Scientist: The target is an S-protein homolog from Solanaceae.
Target sequence: MKTVFSILLVLSCLFLQQRNAISKTHVHVVDGLASNNPPLKLHCASGDNELGWHYPKPGDDFNFSFTPSEVVTTIFFCHFWWGAKDSAFEVYNTDGNCGKDNSQICYWLVKEDGFYFAHDHESPPASAYVKKSGW
Starting sequence of the binder, a 72-residue minibinder: DEFEEELKEIFREFIKAVSDENPSAEKILEVAEKFFKKFEKLAKKMDKKDKKLYEKYYENMEKILLRILLRQ
All the structures and outcomes we discuss come from a structure prediction model, and no experiment has checked them. The first mutant pairs E21R with R67G. In the binder's loop, E21 packs against target W53. In helix 3, R67 packs on target E50, forms a salt bridge with it, and hydrogen-bonds to the backbone of S46 and G47. I only have budget for variants that improve binding. Does this pair qualify?

Colleague: It doesn't; predicted binding goes down, and by a lot. R21 leaves W53 for V71, V72, T73 and T94, with a salt bridge to D95, while G67 touches nothing lasting. The whole binder sits differently. Glycine has no side chain to replace arginine's contacts, but the two changes can't be separated here. The start remains the current lead.

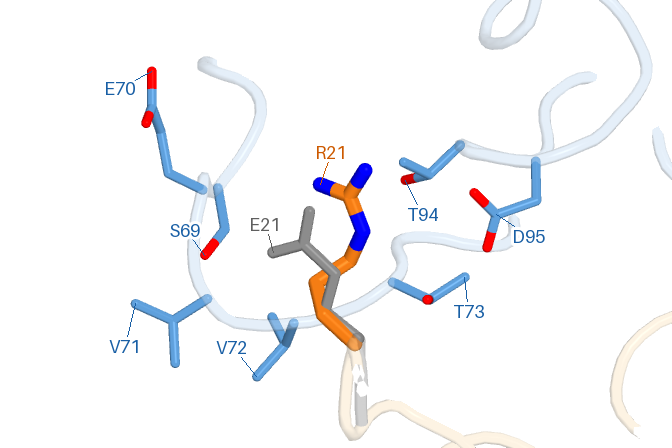
Close-up of E21R, with the old binder laid onto the new pose: old side chain gray, new one orange, and target residues S69, E70, V71, V72, T73, T94 and D95 blue. Throughout, dashed lines are the polar contacts of just the one model drawn; only those that persist from model to model count as bonds in the text.

Scientist: Next is K56T alone, in helix 3. K56 packs on target T73 and I75, hydrogen-bonds to N93 and pairs with the acid D95. What does K56T do to the binder's affinity for the target?

Colleague: It is predicted to raise it, by a clear margin, so K56T is carried forward. The contacts don't explain why. T56 keeps only T73, and Y57, N60 and I64 each lose some packing. The one visible gain is a salt bridge from binder R71 to target E50.

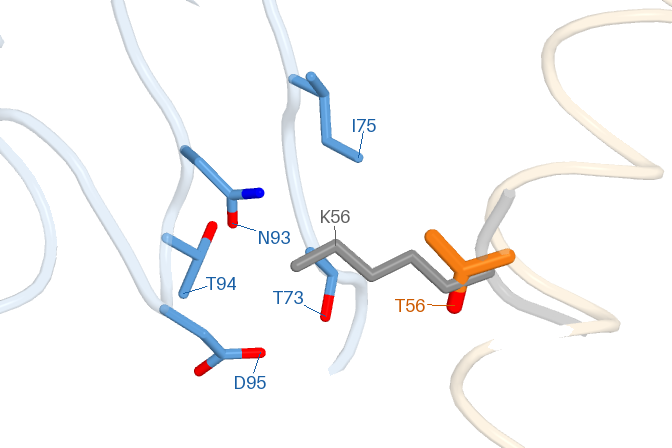
Close-up of K56T, with target residues T73, I75, N93, T94 and D95.

Scientist: On that lead, the next mutant combines K16E and R67K. K16, in helix 1, packs on target H79 and A88 and forms a salt bridge with D86. R67 still holds E50 and the backbone of S46 and G47. Is the double mutant predicted to strengthen or weaken binding to the target?

Colleague: Predicted to weaken it, severely. The model settles on no reliable placement, so there are no new contacts to read. A likely factor is charge: E16 would bring a negative group towards the negative D86, whereas R67K at least keeps its positive charge. Still, the pair doesn't show which change does the harm. The current lead stays.

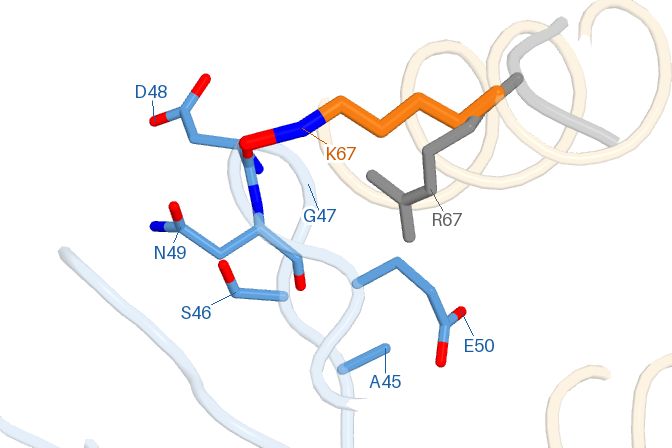
Close-up of R67K, with target residues A45, S46, G47, D48, N49 and E50.

Scientist: Now K8Y with I64N. K8, in helix 1, only grazes target E90 and N93. I64, in helix 3, packs on F77. Would you expect this pair to help the binder engage the target?

Colleague: No, it should hinder engagement badly, according to the model. Y8 finds no lasting contact. N64 still lies against F77, but the binder shifts, S19 loses its packing on H79, and N60 loses its hydrogen bond to the backbone of G47. A polar asparagine is probably a poor partner for an aromatic ring, though K8Y may share the blame. The current lead is unchanged.

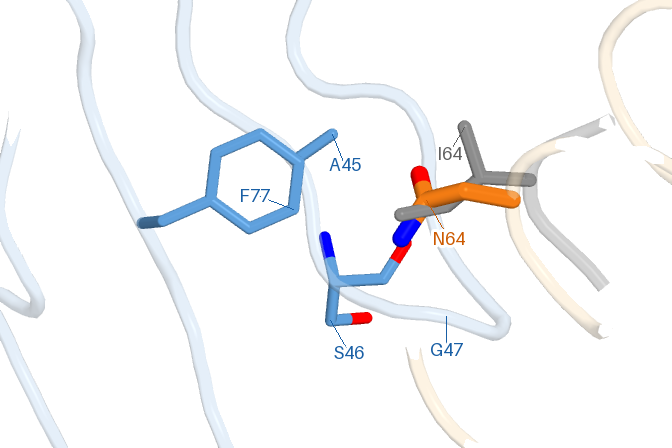
Close-up of I64N, with target residues A45, S46, G47 and F77.

Scientist: Position 64 again, this time I64V, together with R12I. R12, in helix 1, packs on target A88, and I64 packs on F77. Does this mutant still hold onto the target as well as before?

Colleague: Yes, and even better, by a clear margin in the predictions. Both changes are carried forward, so the current lead now has K56T, R12I and I64V. I12 stays on A88 and V64 on F77, while I15 gains A88 and Y57 gains packing on E90. The salt bridge between R71 and E50 disappears. Greasy isoleucine probably suits A88 better than charged arginine does, but the two changes aren't tested apart.

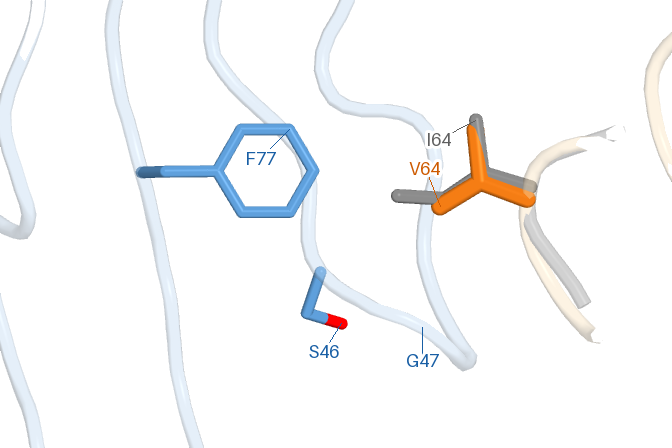
Close-up of I64V, with target residues S46, G47 and F77.

Scientist: The next pair is F11Q and S19T. F11, in helix 1, packs on target F77. S19, in the loop, hydrogen-bonds to H43 and H79 through its side chain and to W53 through its backbone, and it packs on H79 and W81. My budget covers improvements only. Does this one qualify?

Colleague: It doesn't; predicted binding drops sharply. Q11 hydrogen-bonds to E90 instead of packing on F77. T19 keeps a hydrogen bond to H79 and packs on H43, F77 and H79, but gives up W53 and W81. Y57 also loses its contacts with E90 and N93. Polar glutamine probably can't replace the ring-on-ring packing at F77, though S19T may contribute. The current lead stands.

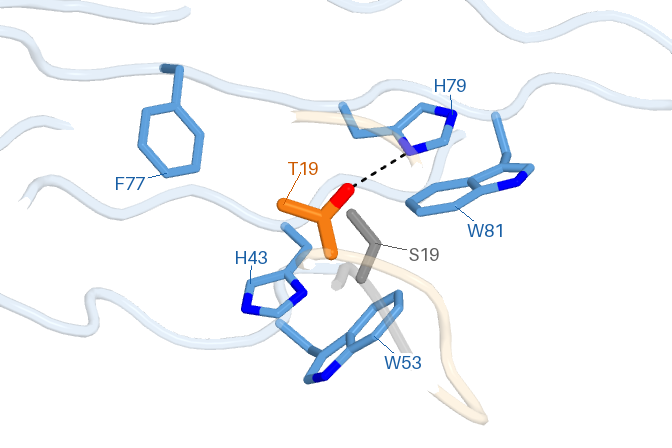
Close-up of S19T, with target residues H43, W53, F77, H79 and W81.

Scientist: Then N60I with V64A, both in helix 3. N60 hydrogen-bonds to the backbone of target G47, and V64 packs on F77. What happens to affinity?

Colleague: Nothing meaningful; predicted affinity holds steady. I60 swaps the hydrogen bond for packing on I75. A64 no longer packs on F77, though its backbone now bonds to that of G47. The new greasy contact at 60 may offset the smaller side chain at 64. With no gain, neither change is kept.

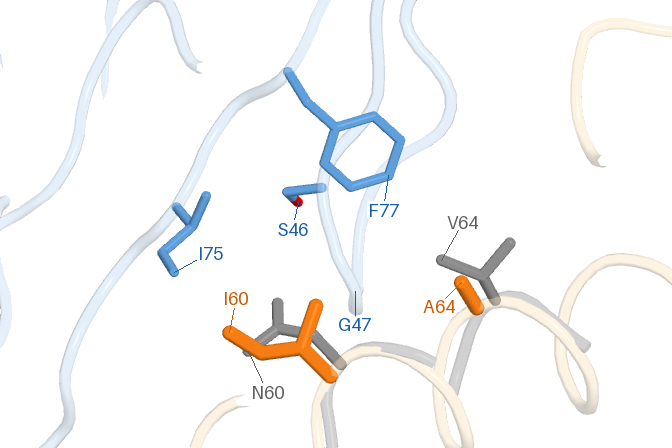
Close-up of N60I and V64A, with target residues S46, G47, I75 and F77.

Scientist: Back to helix 1, with F11L and I12K. F11 packs on target F77, and I12 on A88. Is this mutant predicted to strengthen or weaken binding?

Colleague: Predicted to weaken it, by a wide margin. L11 packs on E90 rather than F77. K12 still reaches A88, but Y57 loses both its packing on E90 and its hydrogen bond to N93. Leucine lacks the aromatic ring, and lysine brings a charge to an apolar spot; either could be the cause. The current lead doesn't change.

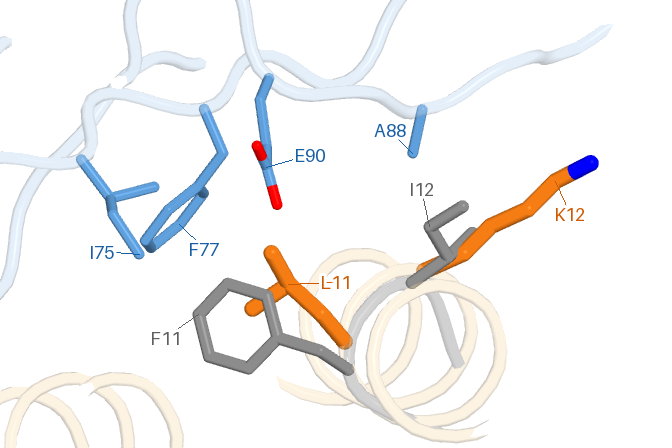
Close-up of F11L and I12K, with target residues I75, F77, A88 and E90.

Scientist: What about E21S with N60L? E21 packs on target W53, and N60 hydrogen-bonds to the backbone of G47. Would you expect the pair to help the binder engage the target?

Colleague: No, it should hinder engagement, and the predicted loss is large. S21 touches V71 instead of W53, L60 packs on F89 and E90, and the binder shifts, costing Y57 its hydrogen bond to N93. Small serine probably can't cover W53 as glutamate does. L60 also gives up the bond to G47, but so did I60 in a mutant that held steady. The current lead stays.

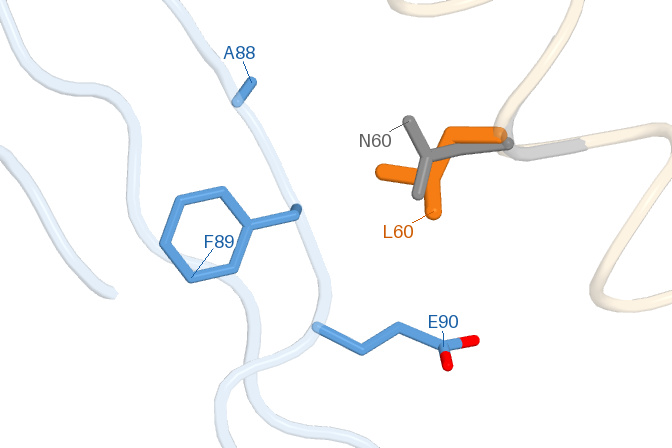
Close-up of N60L, with the old binder laid onto the new pose and target residues A88, F89 and E90.

Scientist: Let's isolate E21R, then. E21 still packs on target W53. Does the E21R variant hold onto the target as well as before?

Colleague: No, it is predicted to hold on much less well. R21 packs on V71, V72 and T73 and forms a salt bridge with D95. The binder shifts with it: I15 loses A88, and S19 loses its hydrogen bond to H43 and its packing on H79. Arginine's positive charge is probably drawn to the acid D95, at the expense of the rest of the interface. So this change is damaging by itself, with no help from R67G. The lead is kept.

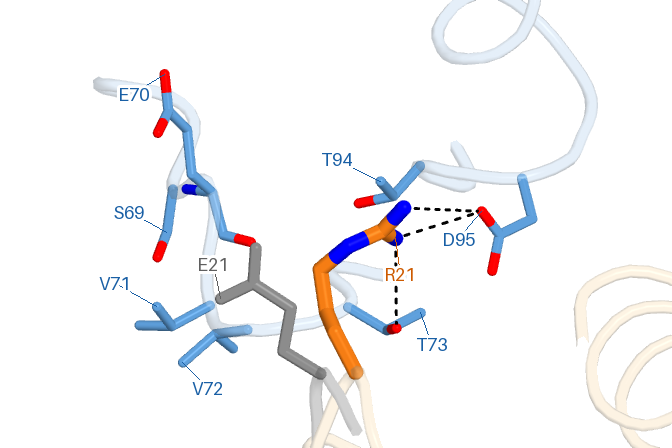
Close-up of E21R, with the old binder laid onto the new pose and target residues S69, E70, V71, V72, T73, T94 and D95.

Scientist: K52R, in helix 3, is another single change. K52 has no lasting contact with the target. Does it qualify for a budget reserved for improvements?

Colleague: It doesn't; predicted binding is flat. R52 makes no lasting contact either, and the positive charge is the same, so little should change. It isn't carried forward.

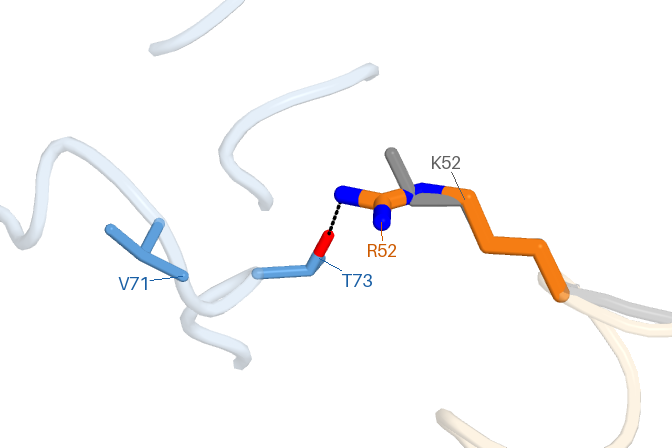
Close-up of K52R, with target residues V71 and T73.

Scientist: Two loop changes now, D20V and E21T. D20 only brushes target W53, while E21 packs on it. What do they do to the binder's affinity?

Colleague: They are predicted to lower it, clearly though not as drastically as E21R. V20 and T21 both merely brush W53. I12 picks up F89, but I15 loses A88, and the backbone of S19 loses its hydrogen bond to W53. Threonine is shorter than glutamate and probably covers less of the tryptophan, though D20V isn't ruled out as a cause. The current lead remains.

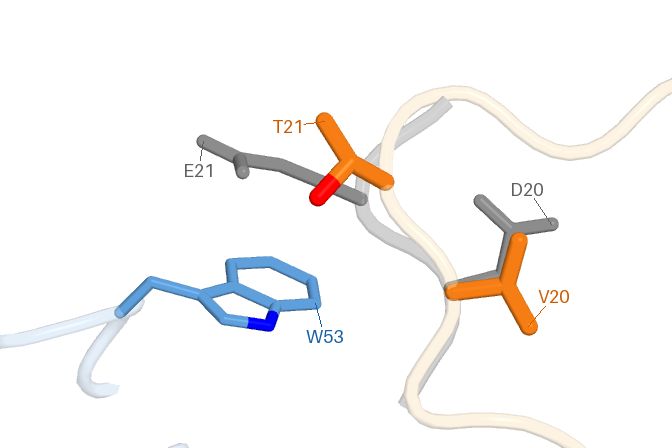
Close-up of E21T and D20V, with target residue W53.

Scientist: Consider S19A with E9K. S19 has its side-chain hydrogen bonds to target H43 and H79, its backbone bond to W53, and its packing on H79 and W81. E9, in helix 1, has no lasting target contact. Is binding predicted to strengthen or weaken?

Colleague: Neither; predicted binding stays about the same. A19 loses the bonds to both histidines but keeps the backbone bond to W53 and the packing on W81. K9 touches nothing lasting. Serine's hydroxyl therefore seems to add little, unless E9K is masking a loss. Neither change is adopted.

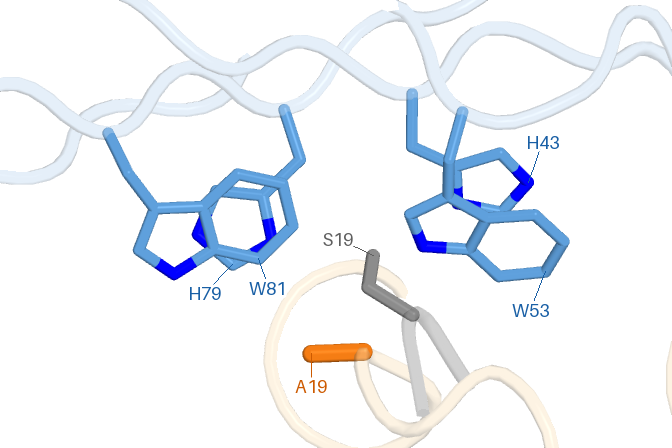
Close-up of S19A, with target residues H43, W53, H79 and W81.

Scientist: Next, Y57F and K63Q in helix 3. Y57 packs on target I75 and E90 and hydrogen-bonds to E90 and N93. K63 packs on G47 and pairs with the acid D48. Would you expect this to help?

Colleague: No, it should hinder engagement strongly, by the model's reckoning. F57 keeps the packing but loses both hydrogen bonds, since it has no hydroxyl. Q63 stays on G47 but, being uncharged, loses the salt bridge to D48. N60 also lets go of G47's backbone. Lost polar contacts probably explain the drop, but not which change matters more. The lead is unchanged.

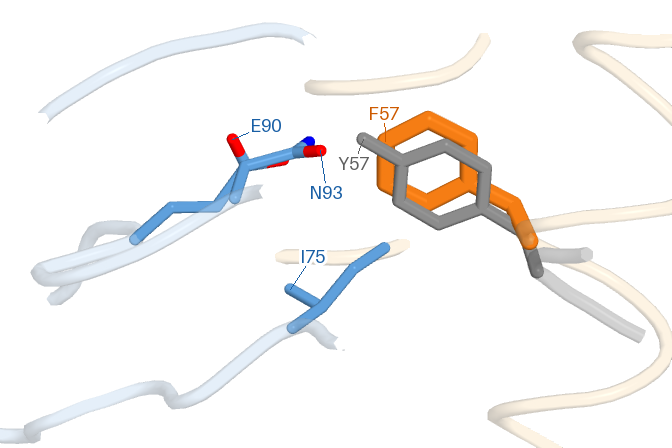
Close-up of Y57F, with target residues I75, E90 and N93.

Scientist: E21F with N60R: E21 packs on target W53, and N60 bonds to the backbone of G47. Does this mutant still hold on as well as before?

Colleague: No, it is predicted to hold on far less well. The model can't place it reliably, so no contacts are available to explain the loss or to assign it to either change. The current lead stays.

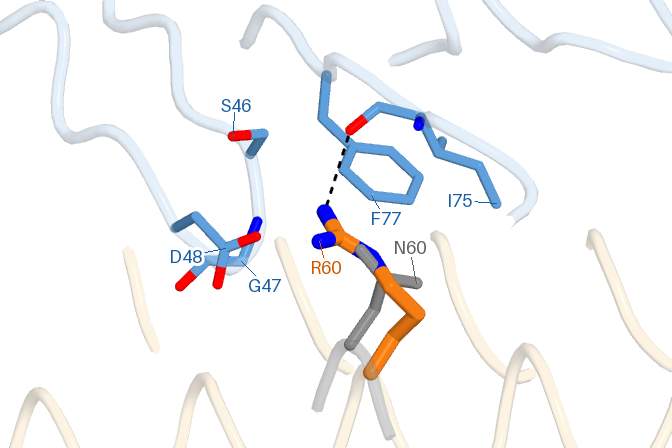
Close-up of N60R, with target residues S46, G47, D48, I75 and F77.

Scientist: F11A, paired with K52R. F11 packs on target F77, and K52 has no lasting contact. Does the pair earn a place in my budget?

Colleague: It doesn't; predicted binding falls steeply. A11 still touches F77, and I12 turns to F77 and F89, but I15 loses A88 and V64 loses F77. K52R is flat when tested alone, so F11A is the likely culprit: alanine is probably too small to fill phenylalanine's place. The lead carries on as it was.

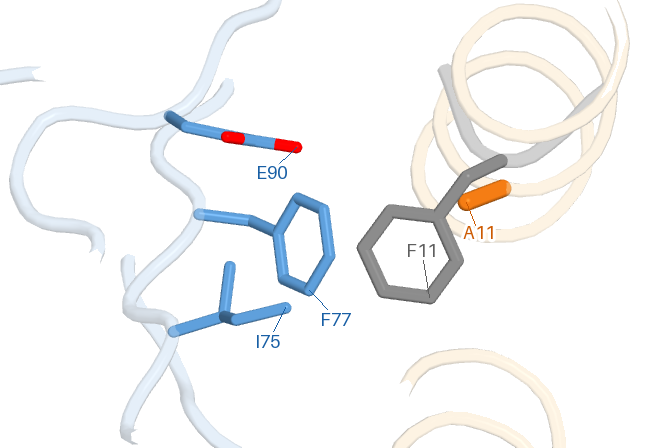
Close-up of F11A, with target residues I75, F77 and E90.

Scientist: A single change in helix 1: I15M. I15 packs on target F77 and A88. What does it do to affinity?

Colleague: It is predicted to lower it, by a clear but not drastic margin. M15 keeps F77 but loses A88, and F11 loses its own packing on F77. Methionine's longer, more flexible chain probably fits less neatly here. I15 stays in the lead.

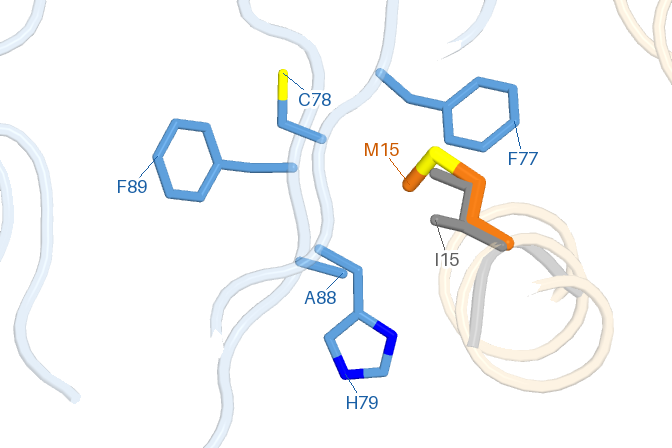
Close-up of I15M, with target residues F77, C78, H79, A88 and F89.

Scientist: Last, K16R with N60Q. K16 packs on target H79, S87 and A88 and pairs with D86. N60 bonds to the backbone of G47. Stronger or weaker?

Colleague: Neither; predicted binding is about level. R16 keeps H79 and the salt bridge to D86 but loses S87 and A88. Q60 keeps the bond to G47 and adds packing on I75. Each replacement resembles the original in charge or polarity, which probably explains the steadiness. Neither is adopted.

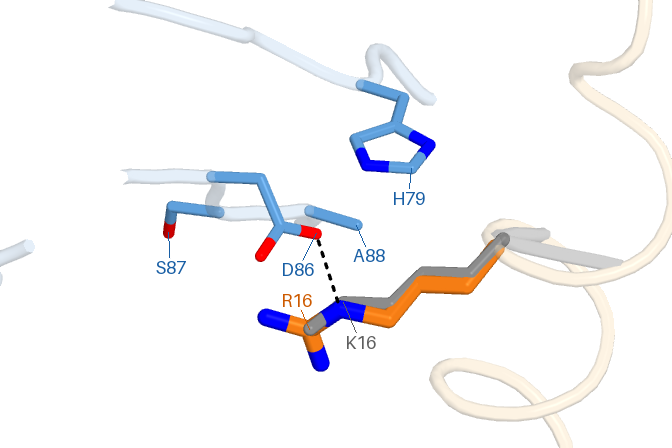
Close-up of K16R, with target residues H79, D86, S87 and A88.

Scientist: So where does that leave us?

Colleague: The best design is the start plus K56T, R12I and I64V, and its predicted binding is far better than the start's.
Final sequence: DEFEEELKEIFIEFIKAVSDENPSAEKILEVAEKFFKKFEKLAKKMDKKDKKLYETYYENMEKVLLRILLRQ

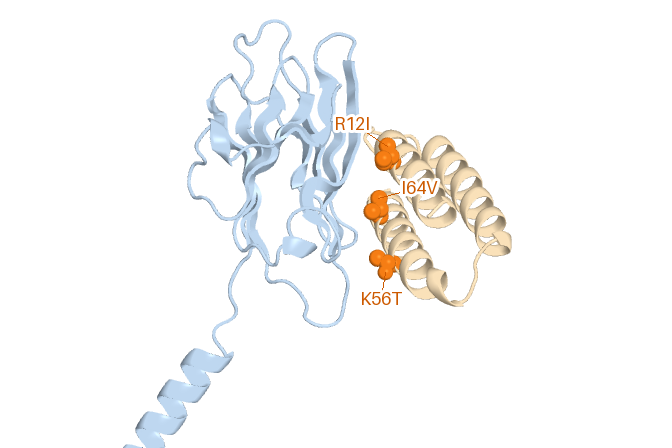
The whole final complex, with the target pale blue, the binder pale orange, and the side chains that differ from the start as orange spheres.

Scientist: What does this target want from a binder?

Colleague: The predictions favor a greasy patch in the middle with polar contacts around it. F11, I12, I15 and V64 cover target F77 and A88. Position 11 favors a large aromatic: Q, L and A all come with big losses, though always beside another change. Position 15 favors isoleucine over methionine, a single-change result. Position 12 seems to favor an apolar side chain over a charged one, and 64 tolerates valine, perhaps alanine, but probably not asparagine.

Around that patch, keep a positive charge at 16 facing D86. Keep Y57 for E90 and N93, K63 for D48, and R67 for E50 and the nearby backbone, although the evidence for those three comes only from paired changes. In the loop, keep E21 against W53: every replacement tried there comes with a loss, and arginine does the damage alone. Position 60 accepts glutamine and perhaps isoleucine, and S19 may not need its hydroxyl.

Finally, don't judge a change by its contacts alone. K56T gives up a salt bridge and is still predicted to bind better, while E21R gains one and is predicted to bind much worse.